# Antibody Fv variants against an Archaeoglobales FeoA family protein

Target, a FeoA family protein from Archaeoglobales: MSLTPLALMKEGSRGIVASIAGGRGAHRNLEDLGIVAGKEIRVIRNSGGAVLVAVNGTRLVVGRGLAMKVMVDAEQKN

Starting Fv, with heavy chain (HC) and light chain (LC) each numbered sequentially: VH: EVKLEESGGGLVQPGGSMKLSCAASGFTDKNYFMDWVRQSPEKGLEWVAEILDSNDPNAIHYAESVKGRFTVSRDDSKSSVYLQMNSLRAEDTGIYYCSGSDFDYWGQGTLVTVSA VL: QVVLTQSPGIMSASPGEKVTITCSASSSVILMYWFQQKPGTSPKLWIYSTSNLASGVPARFRGSGSGTSYSLTISRMEAEDAATYYCQQYSRSTATFGGGTKLEIK

The two are predicted to dock like this:
């Protein structure tokens, strides 16, 4: 089990959101995007800034600041 | 190695219906978005619809201009995506592309002409 | 729904000139994408995530911007750069394209 901030996940990787690190503003902004604990999230593109992700069947961009606050239990390869 | 090929375009009268197909091959992961994008000389590129998963209605979205008239579907066993177009209007005329993996891959397009 | 407005709609540039194409968003967006299309061909991803060149794109191209204002710049125009350029963004549940900028060589 490995927790990684969403902002640091590699392109093509995926995992389950474990927690949101931050205050009420970060939780509200992420919840408005459908990003909450238990949701699967996949990184489509990551160039070191904002991240393009798939969550709830939707493509959306998460700013780097919010993406650093999303802790993901990343899928491990064998 | 990724190939996309659209088919099914042609001439249709306003109010008519038409179904487009997109044959997709060479993708290594089934978890990629497929999109329909159309193009006309007057409007340029216009996104039409997206689908990630045929079994999840939250994974299917439409442009406002086609909502309620167009239906996208995906059959992974046939490696195909479809666009059912109903109640066609003249403004739906254009070249229809299928595109995959977040617009990394594009087919050649199929022409749809809606003419009175 | 975010509307993207490109400027200019059409322009010409001589070889060696600096070219700037702009894309204005009706509300703030975080990232912008750019596509190149030549007549008779499908669009190609050209610049992704605002400033990253897609594979095979010449280094004379640059993308920049933030908020509601984004641009594609060619430091020195070459004949092969004549094409139509489209900006594109992702918003919740939708993708939208700009109206395009046709760039011609003089």
């Amino acid at each position: 089990m490995s927790l990684t901030p969403l902002a640091l996940m590699k392109e093509g990787s995926r995992g389950i959101v474990a927690s949101i690190a931050g205050g009420r503003g970060a939780h509200r902004n992420l919840e408005d995007l459908g990003i909450v604990a238990g949701k699967e999230i996949r990184v489509i593109r990551n160039s070191g800034g904002a991240v393009l992700v798939a969550v709830n069947g939707t493509r959306l961009v998460v700013g780097r600041g919010l993406a650093m606050k999303v802790m993901v239990d990343a899928e491990q390869k064998n | 190695e990724v190939k996309l090929e659209e088919s099914g375009g042609g001439l249709v009268q306003p109010g008519g219906s038409m179904k487009l197909s997109c044959a997709a091959s060479g993708f290594t992961d089934k978890n990629y978005f497929m999109d329909w994008v159309r193009q006309s000389p007057e409007k340029g590129l216009e996104w039409v619809a997206e689908i990630l998963d045929s079994n999840d209605p939250n994974a299917i979205h439409y442009a406002e201009s086609v909502k309620g008239r167009f239906t996208v579907s995906r059959d992974d066993s046939k490696s195909s995506v479809y666009l059912q177009m109903n109640s066609l209007r003249a403004e739906d005329t254009g070249i229809y592309y299928c595109s995959g993996s977040d617009f990394d891959y594009w087919g050649q397009g199929t022409l749809v002409t809606v003419s009175a | 729904q975010v509307v993207l407005t490109q400027s200019p709609g059409i322009m010409s540039a001589s070889p060696g000139e600096k070219v700037t194409i702009t894309c204005s968003a009706s509300s703030s967006v975080i990232l912008m994408y750019w596509f190149q299309q030549k007549p008779g061909t499908s669009p190609k991803l050209w610049i992704y995530s605002t400033s990253n060149l897609a594979s095979g794109v010449p280094a004379r191209f640059r993308g920049s911007g933030s908020g509601t204002s984004y641009s594609l710049t060619i430091s020195r125009m070459e004949a092969e750069d004549a094409a139509t350029y489209y900006c594109q963004q992702y918003s919740r549940s939708t993708a939208t394209f700009g109206g395009g900028t046709k760039l011609e060589i003089k």

All structures and effects on binding described here come from computation rather than experiment.

## Contacts with the target's helix and strands

LC Arg92→His was predicted to diminish binding sharply. The arginine had hydrogen-bonded to the backbone of target Asp32 and lain against Asp32 and Leu33. The mutant could not be placed reliably on the target, so the cause remained unclear.

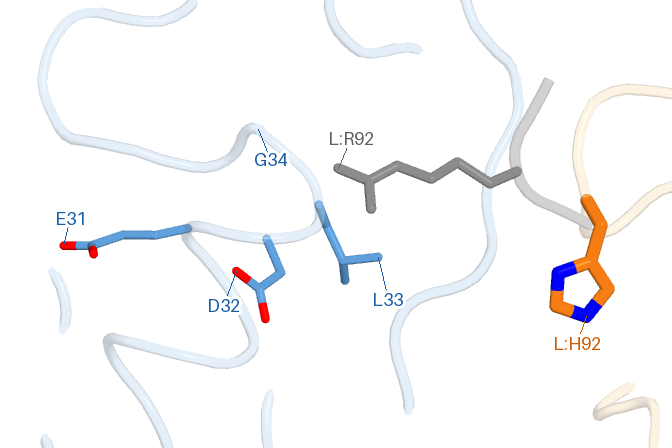
LC Arg92→His near target Glu31, Asp32, Leu33 and Gly34, with the old side chain gray, the new one orange and target residues blue. Here and below, any dashes link polar atoms that lie close in one sampled model; the text counts only contacts that most of the models share.

With HC Asp104→Tyr, predicted affinity fell. This CDR-H3 aspartate had formed a salt bridge with target Arg45, which a neutral tyrosine cannot reproduce. The lost charge pairing was a plausible cause, although the mutant's binding mode was uncertain.

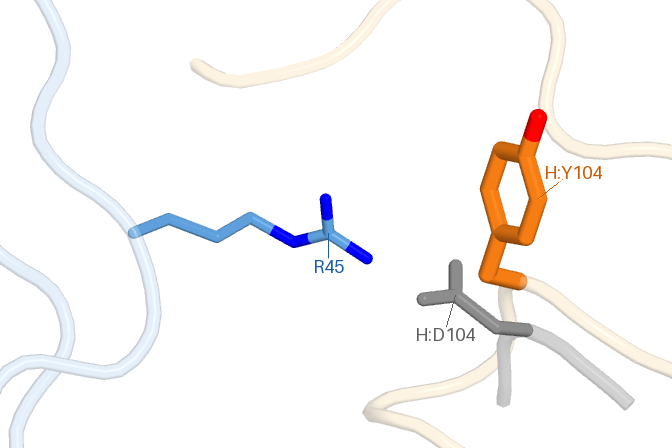
HC Asp104→Tyr beside target Arg45.

LC Leu31→Arg/Tyr48→Ile/Arg92→Lys was predicted to destabilize the complex. The swaps replaced a leucine resting on target Ala50 and Val61, a framework tyrosine grazing target Arg45 and Ser47, and the arginine that reached target Asp32. No dependable structure emerged, and no single swap could be blamed.

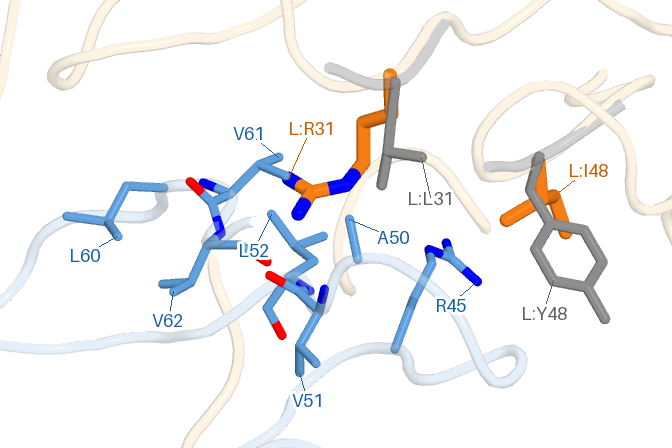
LC Leu31→Arg/Tyr48→Ile, laid onto the incumbent's pose, near target Arg45, Ala50, Leu52 and Val61.

Predicted affinity decreased steeply for HC Asp104→Tyr/LC Ile30→Phe/LC Tyr48→Thr. Besides giving up the salt bridge to target Arg45 and shortening the framework side chain, this mutant put a ring where LC Ile30 had fitted against target Val61 and Gly63. It fared worse than HC Asp104→Tyr alone, suggesting a further cost from one or both LC swaps, but its placement was unresolved.

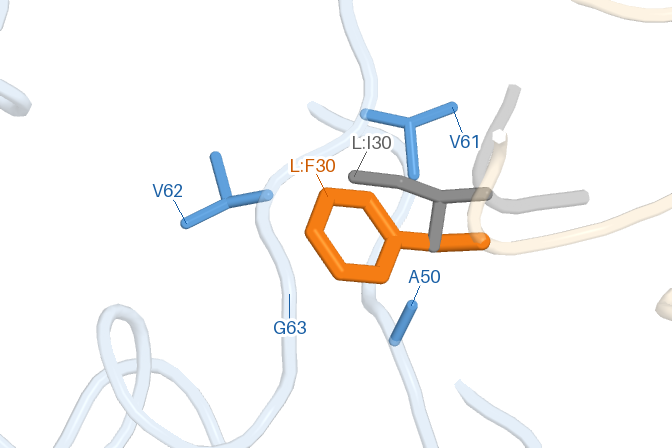
LC Ile30→Phe near target Ala50, Val61, Val62 and Gly63.

## CDR-H1 and the light-chain loops

HC Tyr32→Asp left predicted affinity about the same. The tyrosine had only brushed target Arg42, whereas the aspartate formed a salt bridge with it, and LC Ser49 and Ser93 gained hydrogen bonds to target Ser47 and Thr58, respectively. The cost of stripping water from the charges may have offset these gains. The swap was not kept.

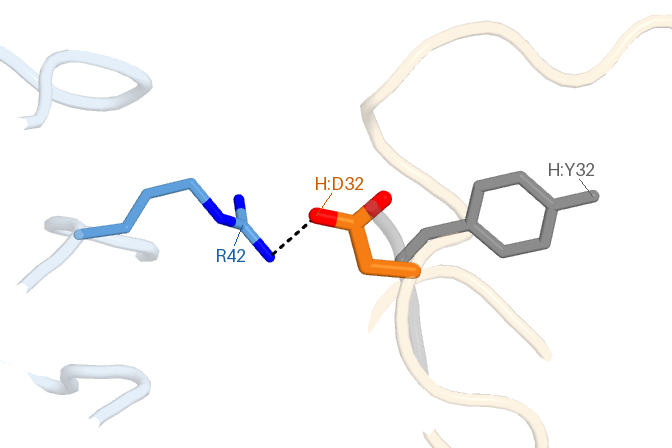
HC Tyr32→Asp beside target Arg42.

LC Ser91→Arg was expected to hurt binding severely. The serine in CDR-L3 had made only marginal contact with target Arg59. A long, charged side chain may have been hard to accommodate there, though the modelled complex was too uncertain to show this.

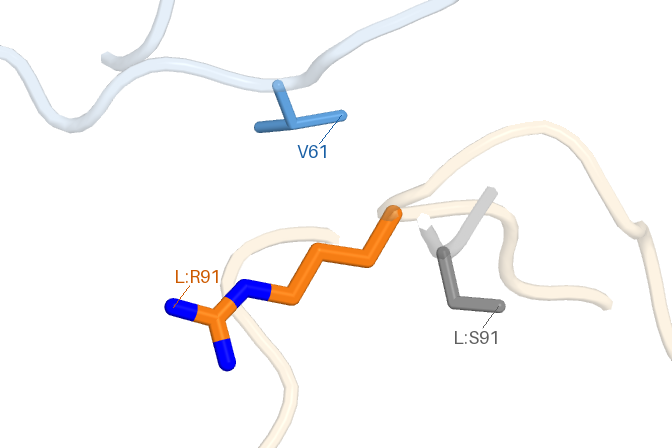
LC Ser91→Arg near target Val61.

Predicted affinity also fell with LC Tyr33→Leu. The tyrosine had lightly touched target Arg45 and Leu52, while the shorter leucine made no lasting contact. HC Asn31 and Ser101 found new hydrogen bonds, but HC Phe33 lost contact with target Gly57 and Thr58. The tyrosine may therefore have helped to seat the Fv.

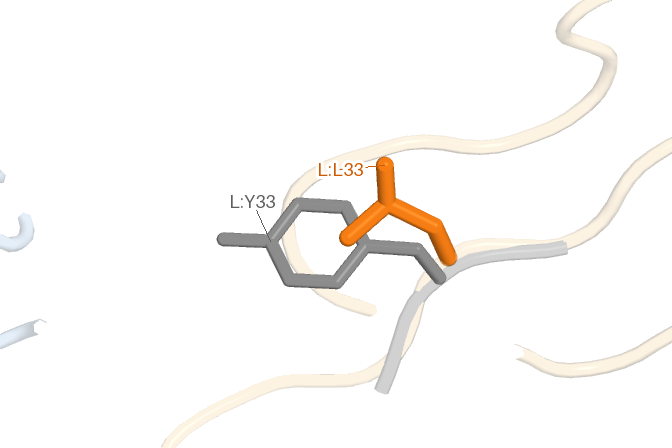
LC Tyr33→Leu, with the old binder laid onto the new pose.

LC Tyr90→Phe was predicted to stabilize the complex, and this mutant became the incumbent. Both rings lay against target Leu52 and Arg59, so removing the hydroxyl probably suited a partly nonpolar site. Elsewhere, HC Asp102 reached target Leu52, LC Tyr33 settled against target Arg45, and LC Ser49 hydrogen-bonded to target Ser47, while HC Phe33 left target Gly57.

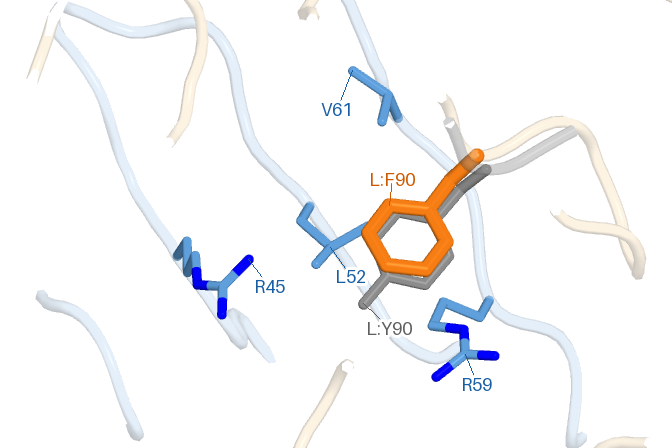
LC Tyr90→Phe among target Arg45, Leu52, Arg59 and Val61.

Predicted affinity rose again with LC Ser93→Gly, which was carried forward. Serine and glycine made the same backbone-to-backbone hydrogen bond with target Arg59, so the contacts did not explain the gain. Glycine's wider range of backbone angles may have eased strain in the loop.

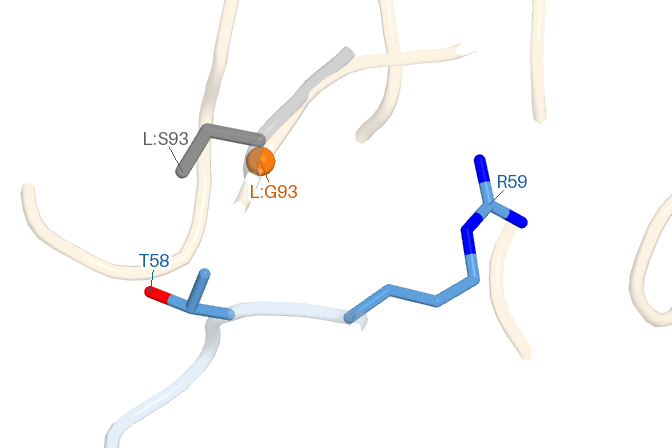
LC Ser93→Gly beside target Thr58 and Arg59.

## Around target Arg59

HC Asp102→Thr had little effect on predicted affinity and was not adopted. Threonine kept the backbone hydrogen bond to target Arg45 and the contact with Ile44, but lost Leu52 and exchanged the salt bridge to Arg59 for a hydrogen bond and packing. HC Asp29 gained a salt bridge to target Arg42. With HC Asp35 and Glu50 already paired to target Arg59, a charge at HC position 102 was apparently dispensable.

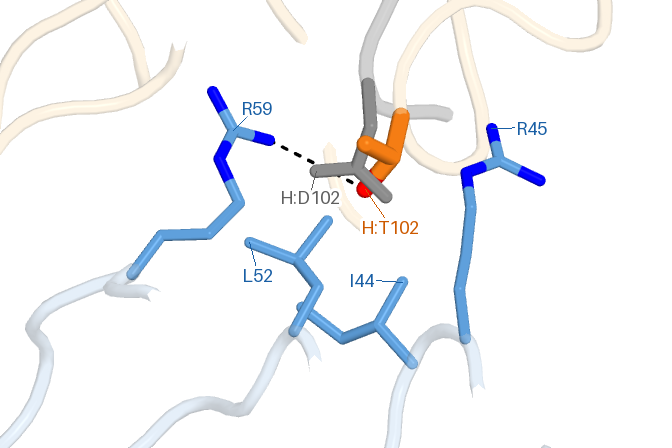
HC Asp102→Thr among target Ile44, Arg45, Leu52 and Arg59.

For LC Arg92→Ser, predicted affinity was essentially unchanged, and the incumbent stood. Serine retained contact with target Leu60 but gave up Leu33 and the hydrogen bond to Asp32. Those contacts seemed unnecessary in this background, so their loss alone was an unlikely explanation for the earlier histidine result.

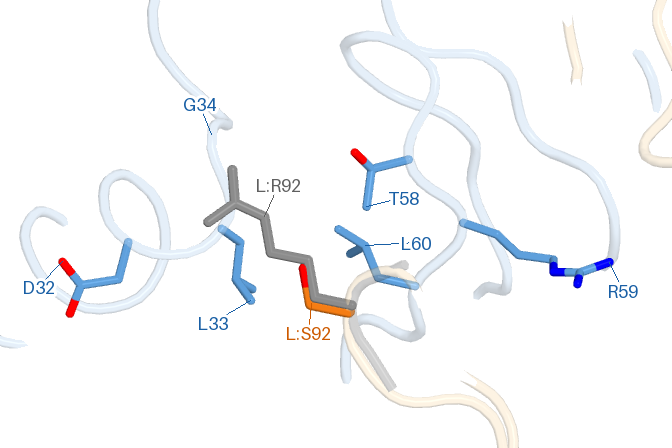
LC Arg92→Ser near target Asp32, Leu33, Arg59 and Leu60.

LC Ser91→Gly was predicted to boost binding and joined the incumbent. Glycine, like serine, scarcely met target Arg59 and Leu60. With no new contact to account for the gain, an effect on the shape or packing of CDR-L3 seemed plausible.

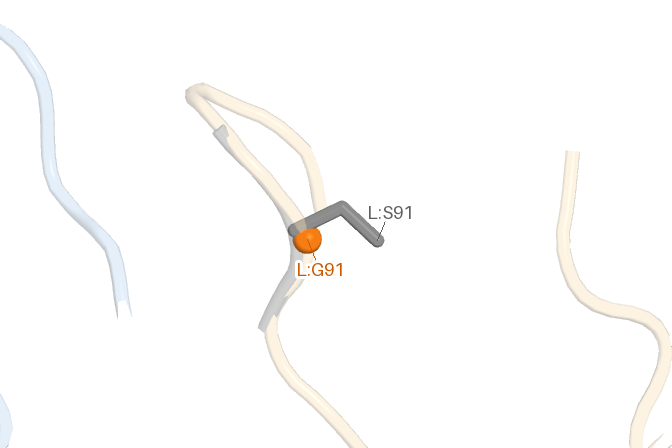
Close-up of LC Ser91→Gly.

HC Asp35→Glu/HC Ala59→Tyr/LC Phe90→Leu produced a large decrease in predicted affinity. It lengthened an acid paired with target Arg59, added bulk against target Gly57, and removed the ring lying on target Leu52 and Arg59. Any of these could have spoiled the fit, and the mutant had no well-defined binding mode to distinguish them.

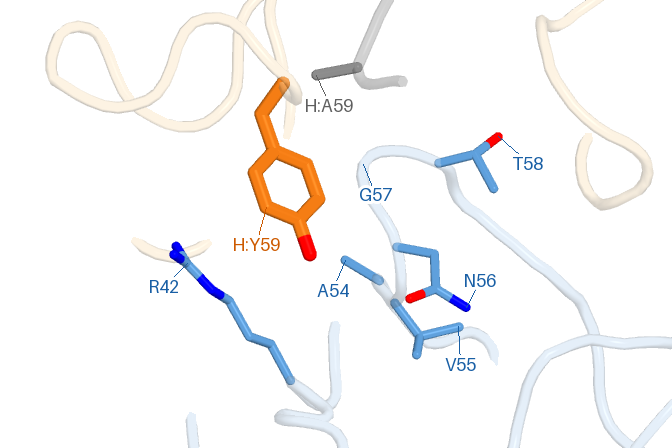
HC Ala59→Tyr near target Ala54, Asn56, Gly57 and Thr58.

Predicted affinity increased with HC Asp56→Asn/HC Asp102→Thr/LC Leu31→Glu, and all three swaps entered the incumbent. HC position 56 remained barely in reach of target Asn56. HC Thr102 traded the aspartate's Leu52 contact and Arg59 salt bridge for hydrogen bonds to target Arg45 and Arg59 and packing against the latter. LC Glu31 still touched target Val61 but no longer Ala50. LC Tyr33 gained contact with target Arg45, and LC Ser49 lost its bond to target Ser47. The threonine swap alone had been neutral in an earlier background, so the gain may have come from the other swaps or from the combination.

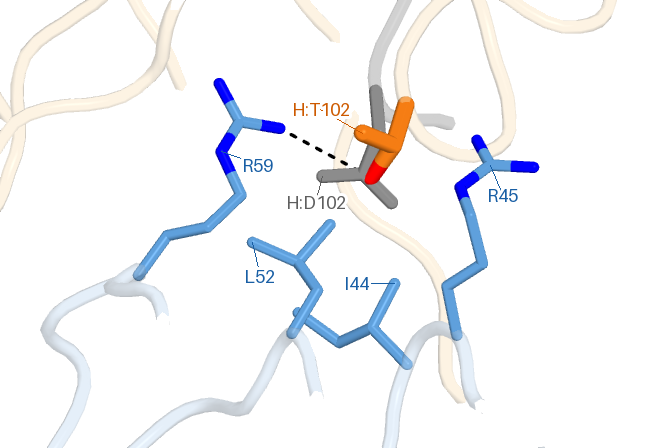
HC Asp102→Thr in the triple mutant, with target Ile44, Arg45, Leu52 and Arg59.

HC Phe103→Tyr made no clear difference to predicted affinity and was dropped. Either ring only skimmed target Arg59, and the hydroxyl found no target partner. Nearby contacts were rearranged: HC Phe33 shifted from target Arg59 to Arg42, HC Leu52 met target Thr58 and Arg59, and HC Asn31 lost its hydrogen bond to target Arg42.

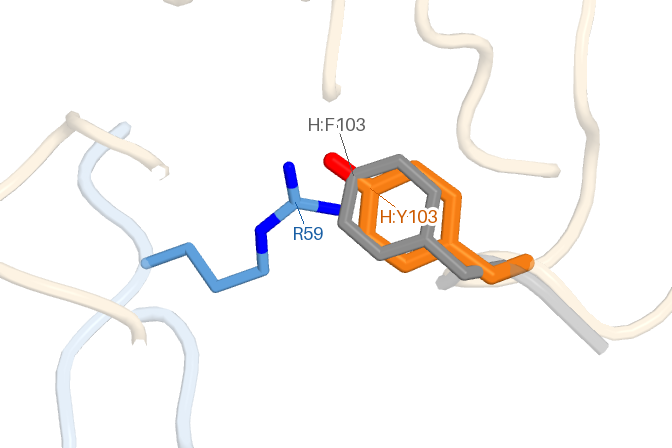
HC Phe103→Tyr near target Arg59.

HC Asp35→Asn was predicted to diminish binding. The similarly sized amide reduced the salt bridge with target Arg59 to a hydrogen bond, which suggested that charge mattered here. HC Ser101 gained a backbone hydrogen bond to that arginine, but HC Thr102 lost its own bond to it, and HC Asn31 lost its bond to target Arg42.

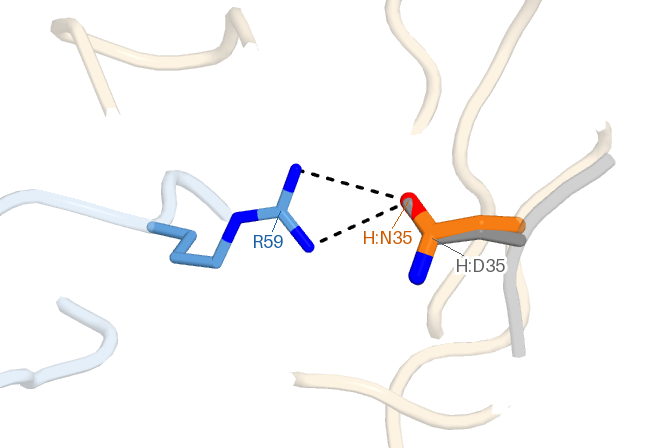
HC Asp35→Asn beside target Arg59.

## The light-chain framework and CDR-L3

Predicted affinity held steady with LC Tyr48→Phe, which was not retained. Both side chains sat at the fringe of target Arg45 and Ser47, where the hydroxyl appeared to contribute little.

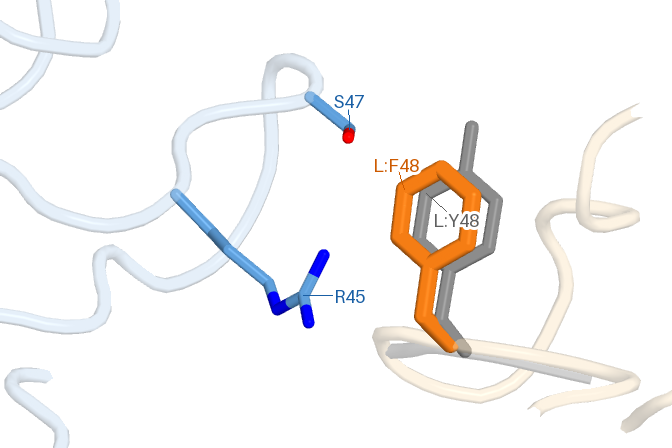
LC Tyr48→Phe near target Arg45 and Ser47.

LC Gly91→Asp was predicted to destabilize the complex markedly. Glycine had just reached target Arg59 and Leu60, but aspartate made no persistent target contact. The neighboring LC Arg92 lost target Asp32 and Leu33, and HC Asn31 lost its bond to target Arg42. Since both arginine and aspartate had fared badly here, limited room or loop geometry seemed a likelier constraint than the sign of the charge.

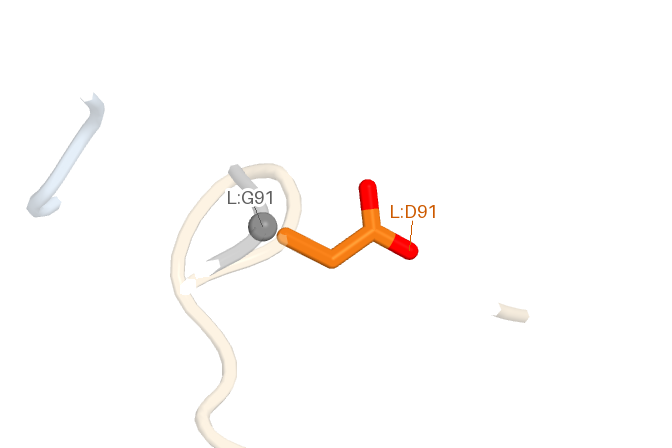
Close-up of LC Gly91→Asp.

## What the target asks of a binder

The best design combined HC Asp56→Asn/Asp102→Thr with LC Leu31→Glu/Tyr90→Phe/Ser91→Gly/Ser93→Gly. Its predicted affinity was far above that of the starting Fv, and its interface was modelled with confidence.

Final sequence: VH: EVKLEESGGGLVQPGGSMKLSCAASGFTDKNYFMDWVRQSPEKGLEWVAEILDSNNPNAIHYAESVKGRFTVSRDDSKSSVYLQMNSLRAEDTGIYYCSGSTFDYWGQGTLVTVSA VL: QVVLTQSPGIMSASPGEKVTITCSASSSVIEMYWFQQKPGTSPKLWIYSTSNLASGVPARFRGSGSGTSYSLTISRMEAEDAATYYCQQFGRGTATFGGGTKLEIK

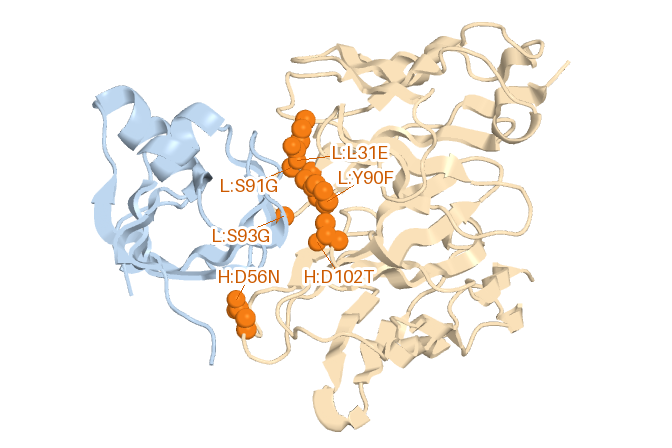
The final complex, with the target pale blue, the binder pale orange and side chains that differ from the start shown as orange spheres.

The predictions favored an interface centered on target Arg59, with acids at HC Asp35 and Glu50 pairing with its charge, HC Thr102 hydrogen-bonding to it, and the rings of HC Phe33 and LC Phe90 lying against it. At target Arg45, they favored the acidic HC Asp104 and the aromatic LC Tyr33. In CDR-L3, phenylalanine was preferred to tyrosine at position 90, over target Leu52 and Val61, and glycine to serine at positions 91 and 93. The compact HC Ala59 and LC Ile30 faced target Gly57 and Gly63, respectively, although larger residues there were tried only alongside other swaps.

The predictions argued against removing the charge at HC 35 or 104, shortening LC Tyr33 to leucine, and placing arginine or aspartate at LC 91 or histidine at LC 92. An added salt bridge to target Arg42 and changes to peripheral hydroxyls brought no predicted benefit.